An antibody Fv against a STAS domain protein

The target was a bacterial STAS domain-containing protein: MTIDTAITQKENETEIMITGELDEQGAEQLKEAFTALLAQAPTVVKINLIGTEIMGSSAIGKILLFYKNFTVGGGRLSVINLAPHLLELFKELKLDSLFPIVGR

The starting binder was an antibody Fv: VH: QVQLQQSGAELVRAGSSVKMSCKASGYDFEFSIMNWVKQRPGQGLEWIGYILVLVDLVSYNEKFKGKTTLTVDRSSSTAYMQLRSLTSEDAAVYFCARADFFGDIFLTRAMESWGQGTTLTVSS VL: DIQMTQTTSSLSASLGDRVTISCRASQDIDKYLNWYQQKPDGTVKLLIYYASSLHSGVPSRFSGSGSGTDYSLTISNLEHEDIATYFCQQARRHPRTFGGGTKLEIK

The two are predicted to dock like this:
């Protein structure tokens, strides 16, 4: 297991906290967690990356795929607690124009 | 195998617009980034911008932001670049070039596969 | 914008030679440096990404090195097919920028 996920639900908001390495194996685990999360029909999701220092391209792709699937149904996504180097990467890719991103 | 087939050479009058195409095959078009690059005769390369196909996110070099429009048609796996208000400065060879989301190359922002180029000539 | 400088605009070498092409960035690019080959017919290919990683299908006689602001591409055992112009490109900061190119000829 390269990642663990922890889901916390408030009234109208779901937070998924990811801990571990988001390498290729971690990205597949993330895809599985996102699929399960979409089945619960949430309306607001926060992806909390406080426990993640390593993120490969597959994980970014899975986040973008989740974003696309989630927002088609009217969902709102944000990504919080990005490490400084990940925040810089997300901004360089202009992902902050798609959803809010917040550093640590 | 990845192939990017660009539309043929264009001769277009100054002041008008042109739209050139880049048809992709051999990969999943939706999970890629399509870049566009300009090369003037005897000069180096200038990065114009890219479109992140999955979400239609366009990032422009500020130099080209008012000059160009980047779009895609997913049903035909084709990327387009429109240039407007053509001048002699726009006469160049234009390349499309892609990178895949799902490889190490994506994070390096390298342009993995290139089309053959489209030559644009601007007449007065 | 980060300015990329290839101070050698052309160079001439013999078959079998080893050549090194230099590329300098105006600020630290942390190995976000890629190398491209443009053949005389205009065809462009990726050679090296992230300073030193060899792209799939590229001959092992090509190698890249460097860090910070100074980078190089080395071609060993030159062959006729290596006649081309070589461009470096930084991808550390928006916008992506290219060096002016180094044209390699084989005498």
């Amino acid at each position: 297991m390269t990642i663990d996920t922890a889901i916390t639900q408030k009234e109208n908001e779901t937070e998924i906290m990811i801990t571990g390495e988001l390498d290729e194996q971690g990205a597949e685990q993330l895809k599985e967690a996102f699929t399960a999360l979409l089945a619960q029909a949430p309306t607001v999701v926060k992806i909390n990356l406080i426990g993640t220092e390593i993120m490969g391209s597959s994980a970014i792709g899975k986040i973008l795929l989740f974003y696309k699937n989630f927002t088609v149904g009217g969902g709102r996504l944000s990504v919080i607690n990005l490490a400084p180097h990940l925040l810089e990467l997300f901004k360089e890719l202009k992902l902050d124009s798609l959803f809010p991103i917040v550093g640590r | 195998q990845v192939q990017l087939q660009q539309s043929g050479a264009e001769l277009v009058r100054a002041g008008s617009s042109v739209k050139m195409s880049c048809k992709a095959s051999g990969y999943d078009f939706e999970f890629s980034i399509m870049n566009w690059v300009k090369q003037r005769p005897g000069q180096g390369l200038e990065w114009i911008g890219y479109i992140l196909v999955l979400v239609d996110l366009v990032s422009y070099n500020e130099k080209f932001k008012g000059k160009t429009t980047l779009t895609v048609d997913r049903s035909s796996s084709t990327a387009y670049m429109q240039l407007r208000s053509l001048t002699s400065e726009d006469a160049a060879v234009y390349f499309c070039a892609r990178a895949d989301f799902f490889g190490d190359i994506f994070l390096t922002r390298a342009m993995e596969s290139w089309g053959q180029g489209t030559t644009l000539t601007v007449s007065s | 914008d980060i300015q990329m400088t290839q101070t050698t605009s052309s160079l001439s070498a013999s078959l079998g030679d080893r050549v090194t092409i230099s590329c300098r960035a105006s600020q630290d690019i942390d190995k976000y440096l890629n190398w491209y080959q443009q053949k005389p017919d205009g065809t462009v290919k990726l050679l090296i990404y992230y300073a030193s990683s060899l792209h799939s299908g590229v001959p092992s006689r090509f190698s890249g090195s460097g860090s910070g602001t100074d980078y190089s591409l080395t071609i060993s055992n030159l062959e006729h097919e290596d006649i081309a112009t070589y461009f470096c490109q930084q991808a550390r900061r928006h916008p992506r920028t290219f060096g002016g190119g180094t044209k390699l000829e084989i005498k």

The site was mostly helical. One stretch ran from S57 and S58 past G61, L64 and L65 to Y67 and K68. Another mixed the acidic E88 and E92 with the hydrophobic L89, L93 and L98, while G56 and K94 lay in loops. Binder residues are marked VH or VL, unmarked residues are the target's, and numbering is sequential along each chain. All structures and binding effects here were computed, and none has been tested experimentally.

The first design made the substitution VH F102Y in CDR-H3, where the phenylalanine had rested on S58. Introducing it gave a predicted improvement in binding, and it became the running best. The tyrosine only grazed S57 and S58, but VH F31 gained contact with G61 and VH L52 with L64. The benefit may have come from this resettling more than from the added hydroxyl.

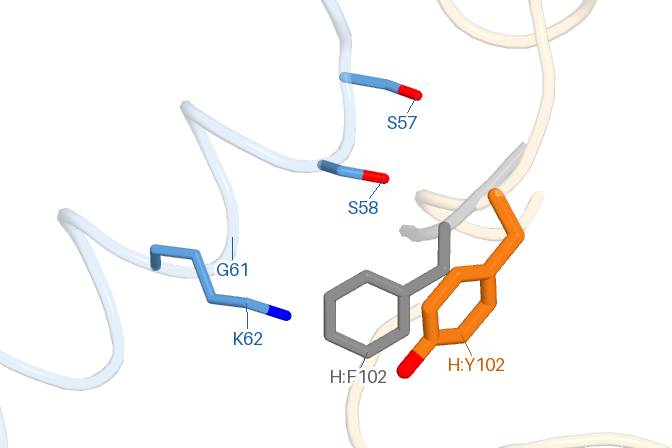
VH F102Y near S57, S58, G61 and K62, with the old side chain gray, the new one orange and target residues blue. These views use one predicted model apiece and draw its polar contacts as dashes; the discussion ignores those that don't recur across predictions.

VH F31I, in CDR-H1, replaced a ring that lay against G61 and L65. The modeled interface was worse than that of the running best. Isoleucine hardly reached G61, and the salt bridge from VH E30 to K68 disappeared. Glycine leaves a shallow spot on a helix, which a broad ring probably covered better than a short branched chain.

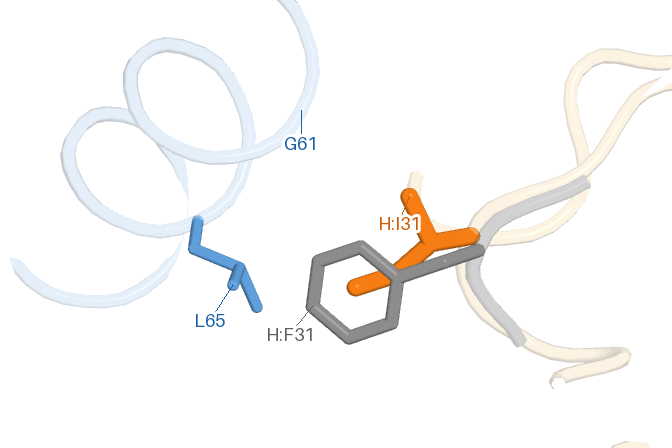
VH F31I with G61 and L65.

In CDR-H2, VH L57R changed a leucine that sat against K94 and L98. Predicted association with the target was strongly disfavored relative to the running best. Arginine made a hydrogen bond to S97 but gave up the leucine's packing. That was probably a poor trade, and it also put a positive charge near K94.

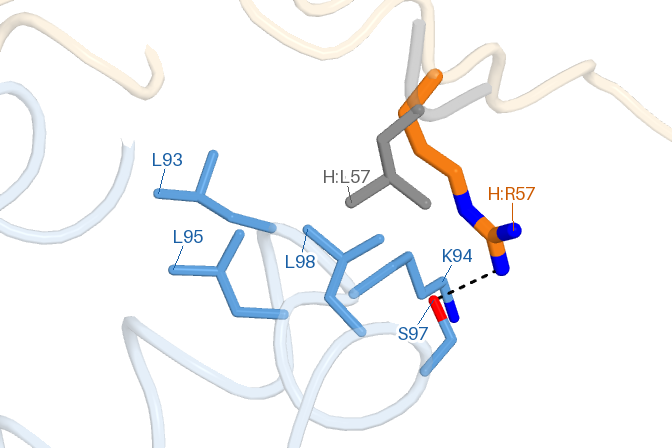
VH L57R with K94, S97 and L98.

VH Y102N replaced the tyrosine that skimmed S57 and S58. After this substitution, the binder showed a predicted gain in affinity and became the running best. The new residue hydrogen-bonded to S57 through its backbone, VH G103 added backbone bonds to S57 and S58, and VH I105 settled against S57. Dropping the ring apparently let the loop fit these small polar residues more closely.

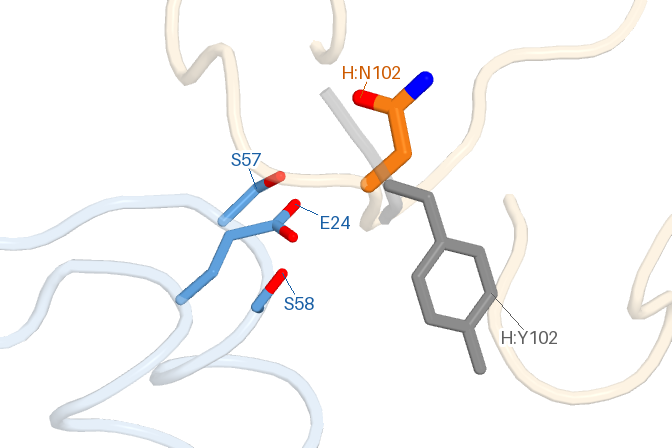
VH Y102N with E24, S57 and S58.

Farther along CDR-H3, VH D104L changed an aspartate with only a glancing contact to S57. I read the prediction as a loss for binding. Leucine found no lasting partner, and the newly gained contacts of VH G103 and VH I105 vanished. The aspartate may have helped shape the loop while contributing little direct contact.

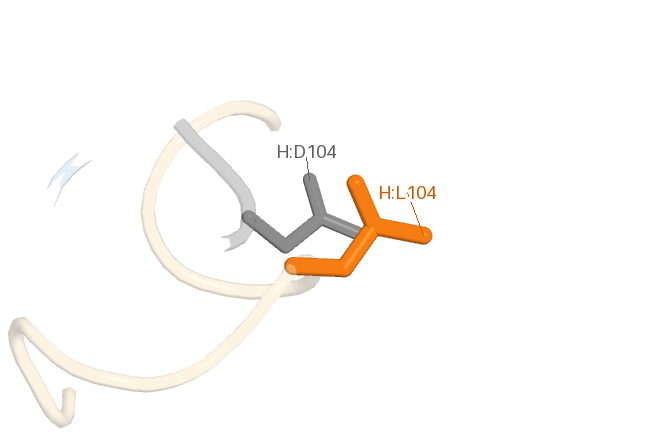
VH D104L, with no target residue close enough to be drawn.

VL H94Y, in CDR-L3, replaced a histidine that hydrogen-bonded to the side chain and backbone of E92 and leaned on K94. In this binder, it reduced predicted binding. Tyrosine lay against E92 without those bonds, and VH R109 lost its salt bridge to E88. The larger ring probably could not put a polar group where histidine had.

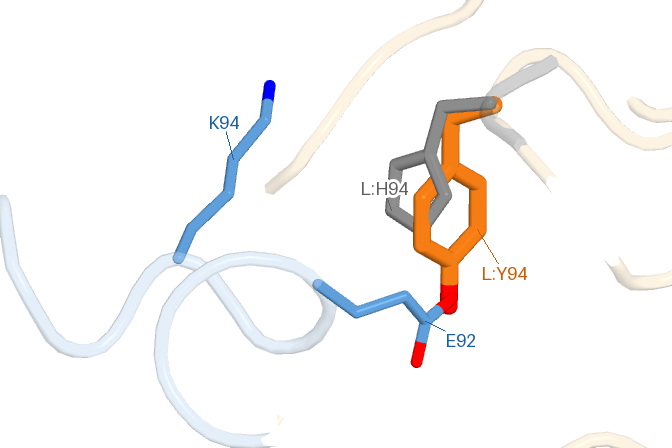
VL H94Y with E92 and K94.

VH I105V shortened a CDR-H3 side chain that touched S57 and L89. Introducing it brought a predicted decline in binding. Valine kept no stable contact, VH G103 lost backbone bonds, and VH R109 let go of E88. With these neighbors, the smaller residue seemed unable to keep the loop seated.

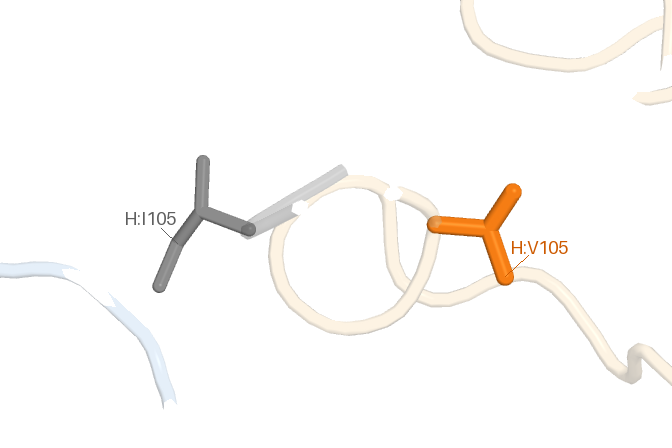
VH I105V, with the old binder laid onto the new pose and no target residue close enough to be drawn.

Another design combined VH G103H, VH I105F, VH R109K and VL R96P. The glycine had bonded to S57 and S58, the isoleucine had touched S57 and L89, VH R109 had paired with E88 and E92, and VL R96 with E92. The modeled interface was far worse than that of the running best. Histidine and proline had no firm contacts, phenylalanine just brushed S57, and lysine held only E92. Both the serine and glutamate contacts suffered, so no single substitution could be blamed.

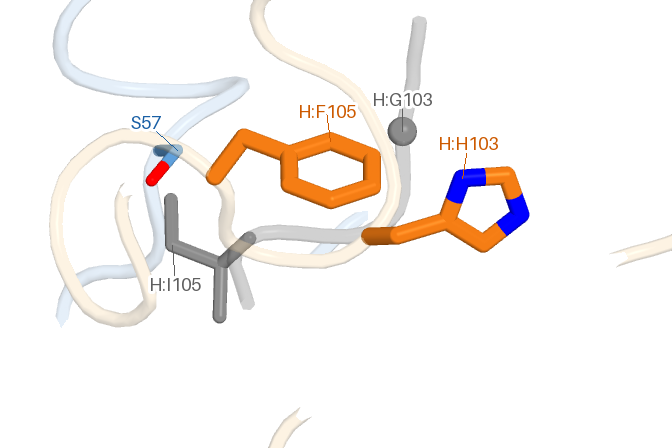
VH I105F and VH G103H near S57, with the old binder laid onto the new pose.

VH L57M, VH F101Y, VH G103T and VL R93Y also came as a group. The leucine had covered K94 and L98, the phenylalanine S57 and L64, and the glycine had bonded to S57 and S58, while the arginine had no regular partner. For this binder, predicted association was heavily disfavored relative to the running best. Methionine kept the leucine's contacts and VH Y101 bonded to both serines, but threonine bonded only to S57, and VH N102 and VH I105 lost their grip. A branched side chain in place of glycine may have distorted the loop, though it was not tested alone.

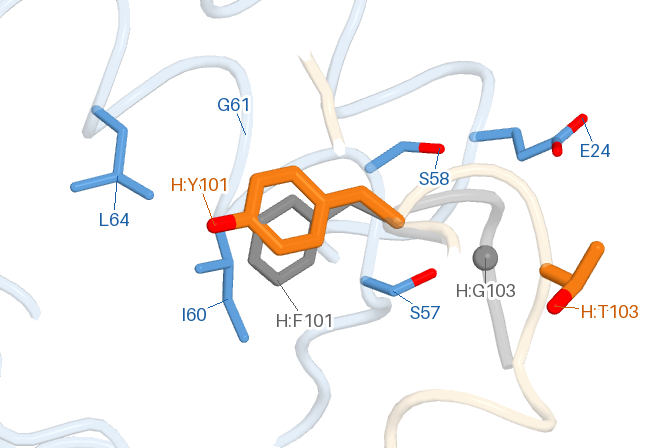
VH F101Y and VH G103T with S57, S58, G61 and L64.

The next design carried VH L52I and VH L54I in CDR-H2, with VH I105V and VH T108Q in CDR-H3. VH L52 had grazed L64 and L95, and VH L54 had contacted L64, L65 and K68. VH I105 had touched S57 and L89, and VH T108 had hardly reached S57. After these substitutions, the binder showed a predicted gain in affinity and became the running best.

VH I52 now packed against L93, VH I54 against G61 and L64, VH V105 against G56, S57 and L89, and VH Q108 against S57. The credit belonged to the set. Valine had fared worse by itself, so its fit here probably depended on the accompanying changes.

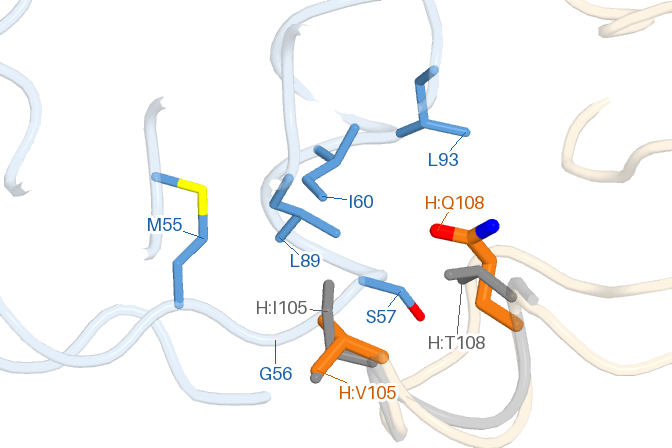
VH I105V and VH T108Q with G56, S57, L89 and L93.

VL H94F revisited the histidine that bonded to E92 and touched K94. As I see it, this was a predicted loss for binding. Phenylalanine merely rested on E92, and VH R109 again lost E88. Together with the tyrosine result, this suggested that histidine's hydrogen bonding mattered more than having an aromatic ring.

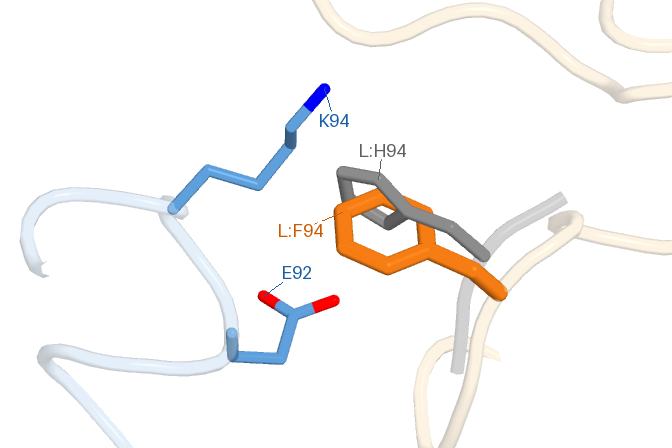
VL H94F with E92 and K94.

VL R96N, also in CDR-L3, replaced an arginine that formed a salt bridge with E92. In this binder, the substitution lowered predicted binding. Asparagine had no lasting target contact, and VH R109 came away from both glutamates. A short neutral side chain presumably lacked the reach and charge to hold E92.

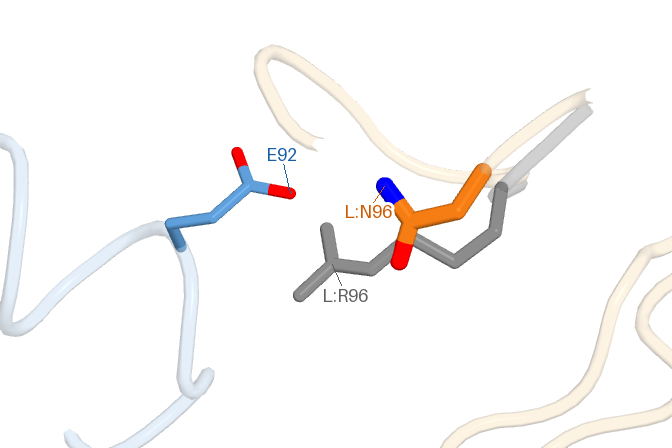
VL R96N with E92.

VH I52D, VH V55M, VH Q108I and VL R92K were made together. The isoleucine had touched L93, the valine L64, Y67 and L98, the glutamine S57, and the arginine had paired with E88. Introducing them produced a steep decline in predicted binding. Aspartate only skimmed L64, methionine traded L64 for K68, VH I108 reached L93, and lysine lost the salt bridge. The pairing of VH E30 with K68 also broke. An acid among leucines was a plausible cost, but its share could not be separated from the rest.

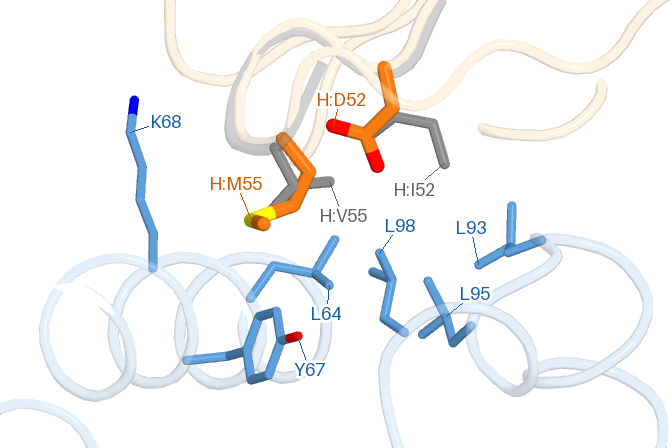
VH V55M and VH I52D with L64, Y67, K68, L93 and L98.

VL R96Q put glutamine in place of the arginine paired with E92. The modeled interface was poorer than that of the running best. Glutamine did not engage the target, and VL H94 lost its hold on K94 and the backbone of E92. This longer amide also failed to stand in for arginine, which pointed toward a need for positive charge.

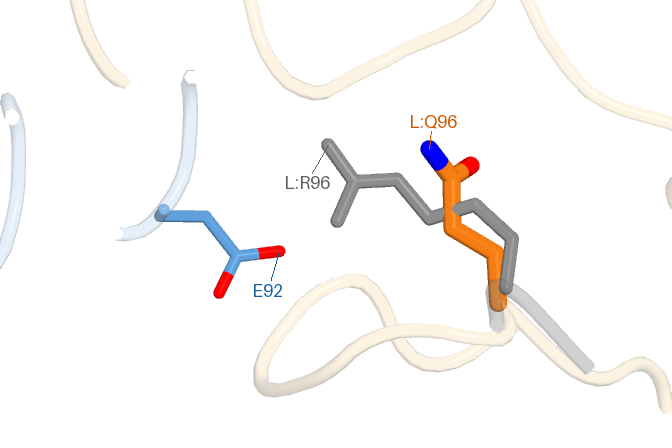
VL R96Q with E92.

VH R109V changed the CDR-H3 arginine that bridged E88 and E92 and lay along E92. Predicted association for this binder was strongly disfavored relative to the running best. Valine only brushed L89 and E92, and new contacts elsewhere did not compensate. Leaving the glutamates without this long, positively charged partner was the likely cause.

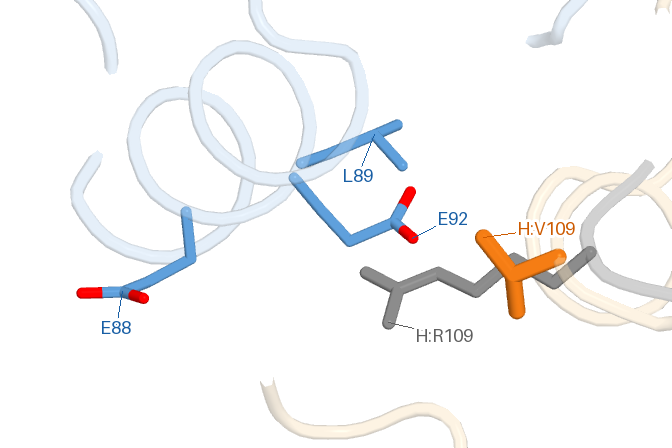
VH R109V with E88, L89 and E92.

Another group comprised VH S59G, VH F101Y, VH R109F and VL R96L. The serine had grazed K94, the phenylalanine had covered S57, I60 and G61, and the arginines had made their glutamate salt bridges. After these substitutions, the binder showed a large loss in predicted affinity. Its pose shifted, taking tyrosine toward D23, E24 and G56. VH F109 touched L89, leucine had no stable contact, and glycine still grazed K94. Removing both arginines plausibly loosened the binder, in line with the single substitutions at those positions.

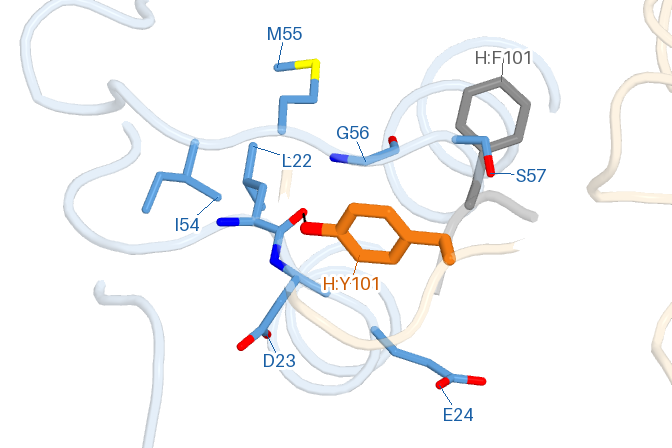
VH F101Y near D23, E24, G56 and S57, with the old binder laid onto the new pose.

VH I54L was combined with VH F101I, VH G103S and VH D104E. The isoleucine had touched G61 and L64, and the phenylalanine S57, I60 and G61. The glycine had bonded to both serines, and the aspartate had skimmed S57. I read the prediction as a major loss for binding. Leucine contacted L64, L65 and K68, VH I101 contacted G61 and L64, serine bonded only to S57, and glutamate remained peripheral. VH F31 lost G61 and L65, and VH I52 lost L93. The trouble seemed to spread across the heavy-chain loops, with no one substitution isolated as its source.

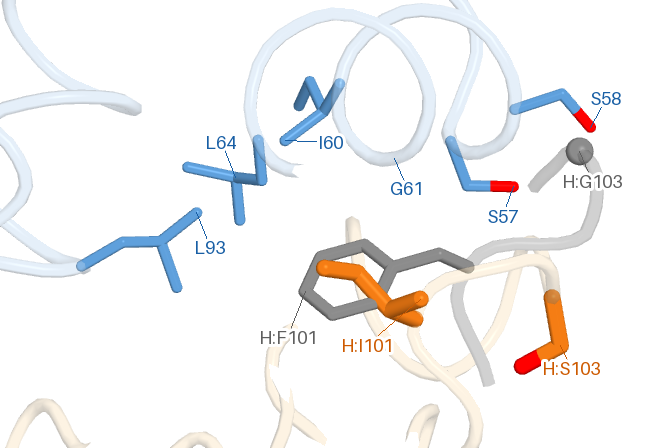
VH F101I and VH G103S with S57, S58, I60, G61 and L64.

The best design overall carried VH L52I, VH L54I, VH F102N, VH I105V and VH T108Q. It was predicted to bind far better than the start, with a confidently modeled interface.

Its sequence was: VH: QVQLQQSGAELVRAGSSVKMSCKASGYDFEFSIMNWVKQRPGQGLEWIGYIIVIVDLVSYNEKFKGKTTLTVDRSSSTAYMQLRSLTSEDAAVYFCARADFNGDVFLQRAMESWGQGTTLTVSS VL: DIQMTQTTSSLSASLGDRVTISCRASQDIDKYLNWYQQKPDGTVKLLIYYASSLHSGVPSRFSGSGSGTDYSLTISNLEHEDIATYFCQQARRHPRTFGGGTKLEIK

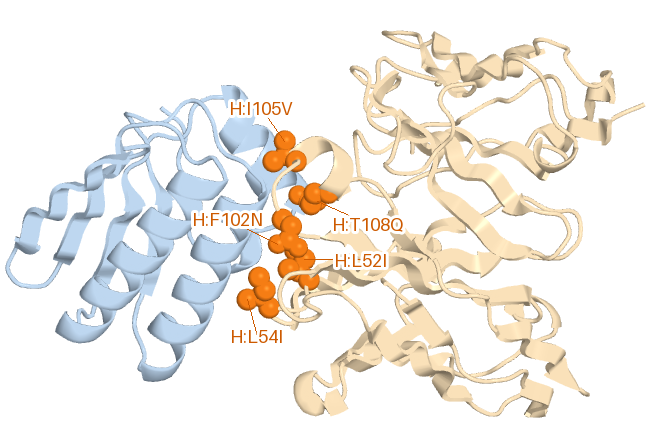
The final complex, with the target pale blue, the binder pale orange and side chains that differ from the start as orange spheres.

Against this target, the predictions favored hydrophobic cover for the patch around G61, L64, L65, Y67, L93 and L98. That meant a ring at VH 31 and aliphatic side chains at VH 52, 54, 55 and 57, with VH E30 meeting K68 at the edge. Around S57 and S58 they favored close backbone contact from CDR-H3, with asparagine at VH 102, glycine at VH 103 and aspartate at VH 104. VH F101, VH V105 and VH Q108 supplied the nearby packing, the valine only as part of its set. At E88 and E92 they favored arginine at VH 109 and VL 96 and histidine at VL 94, with VL R92 adding a salt bridge.

The predictions argued against neutralizing VH R109 or VL R96, swapping VL H94 for a larger ring, or putting charge into the hydrophobic part of CDR-H2. Every design that replaced VH G103 or VH F101 also fared far worse, although those substitutions always came with others.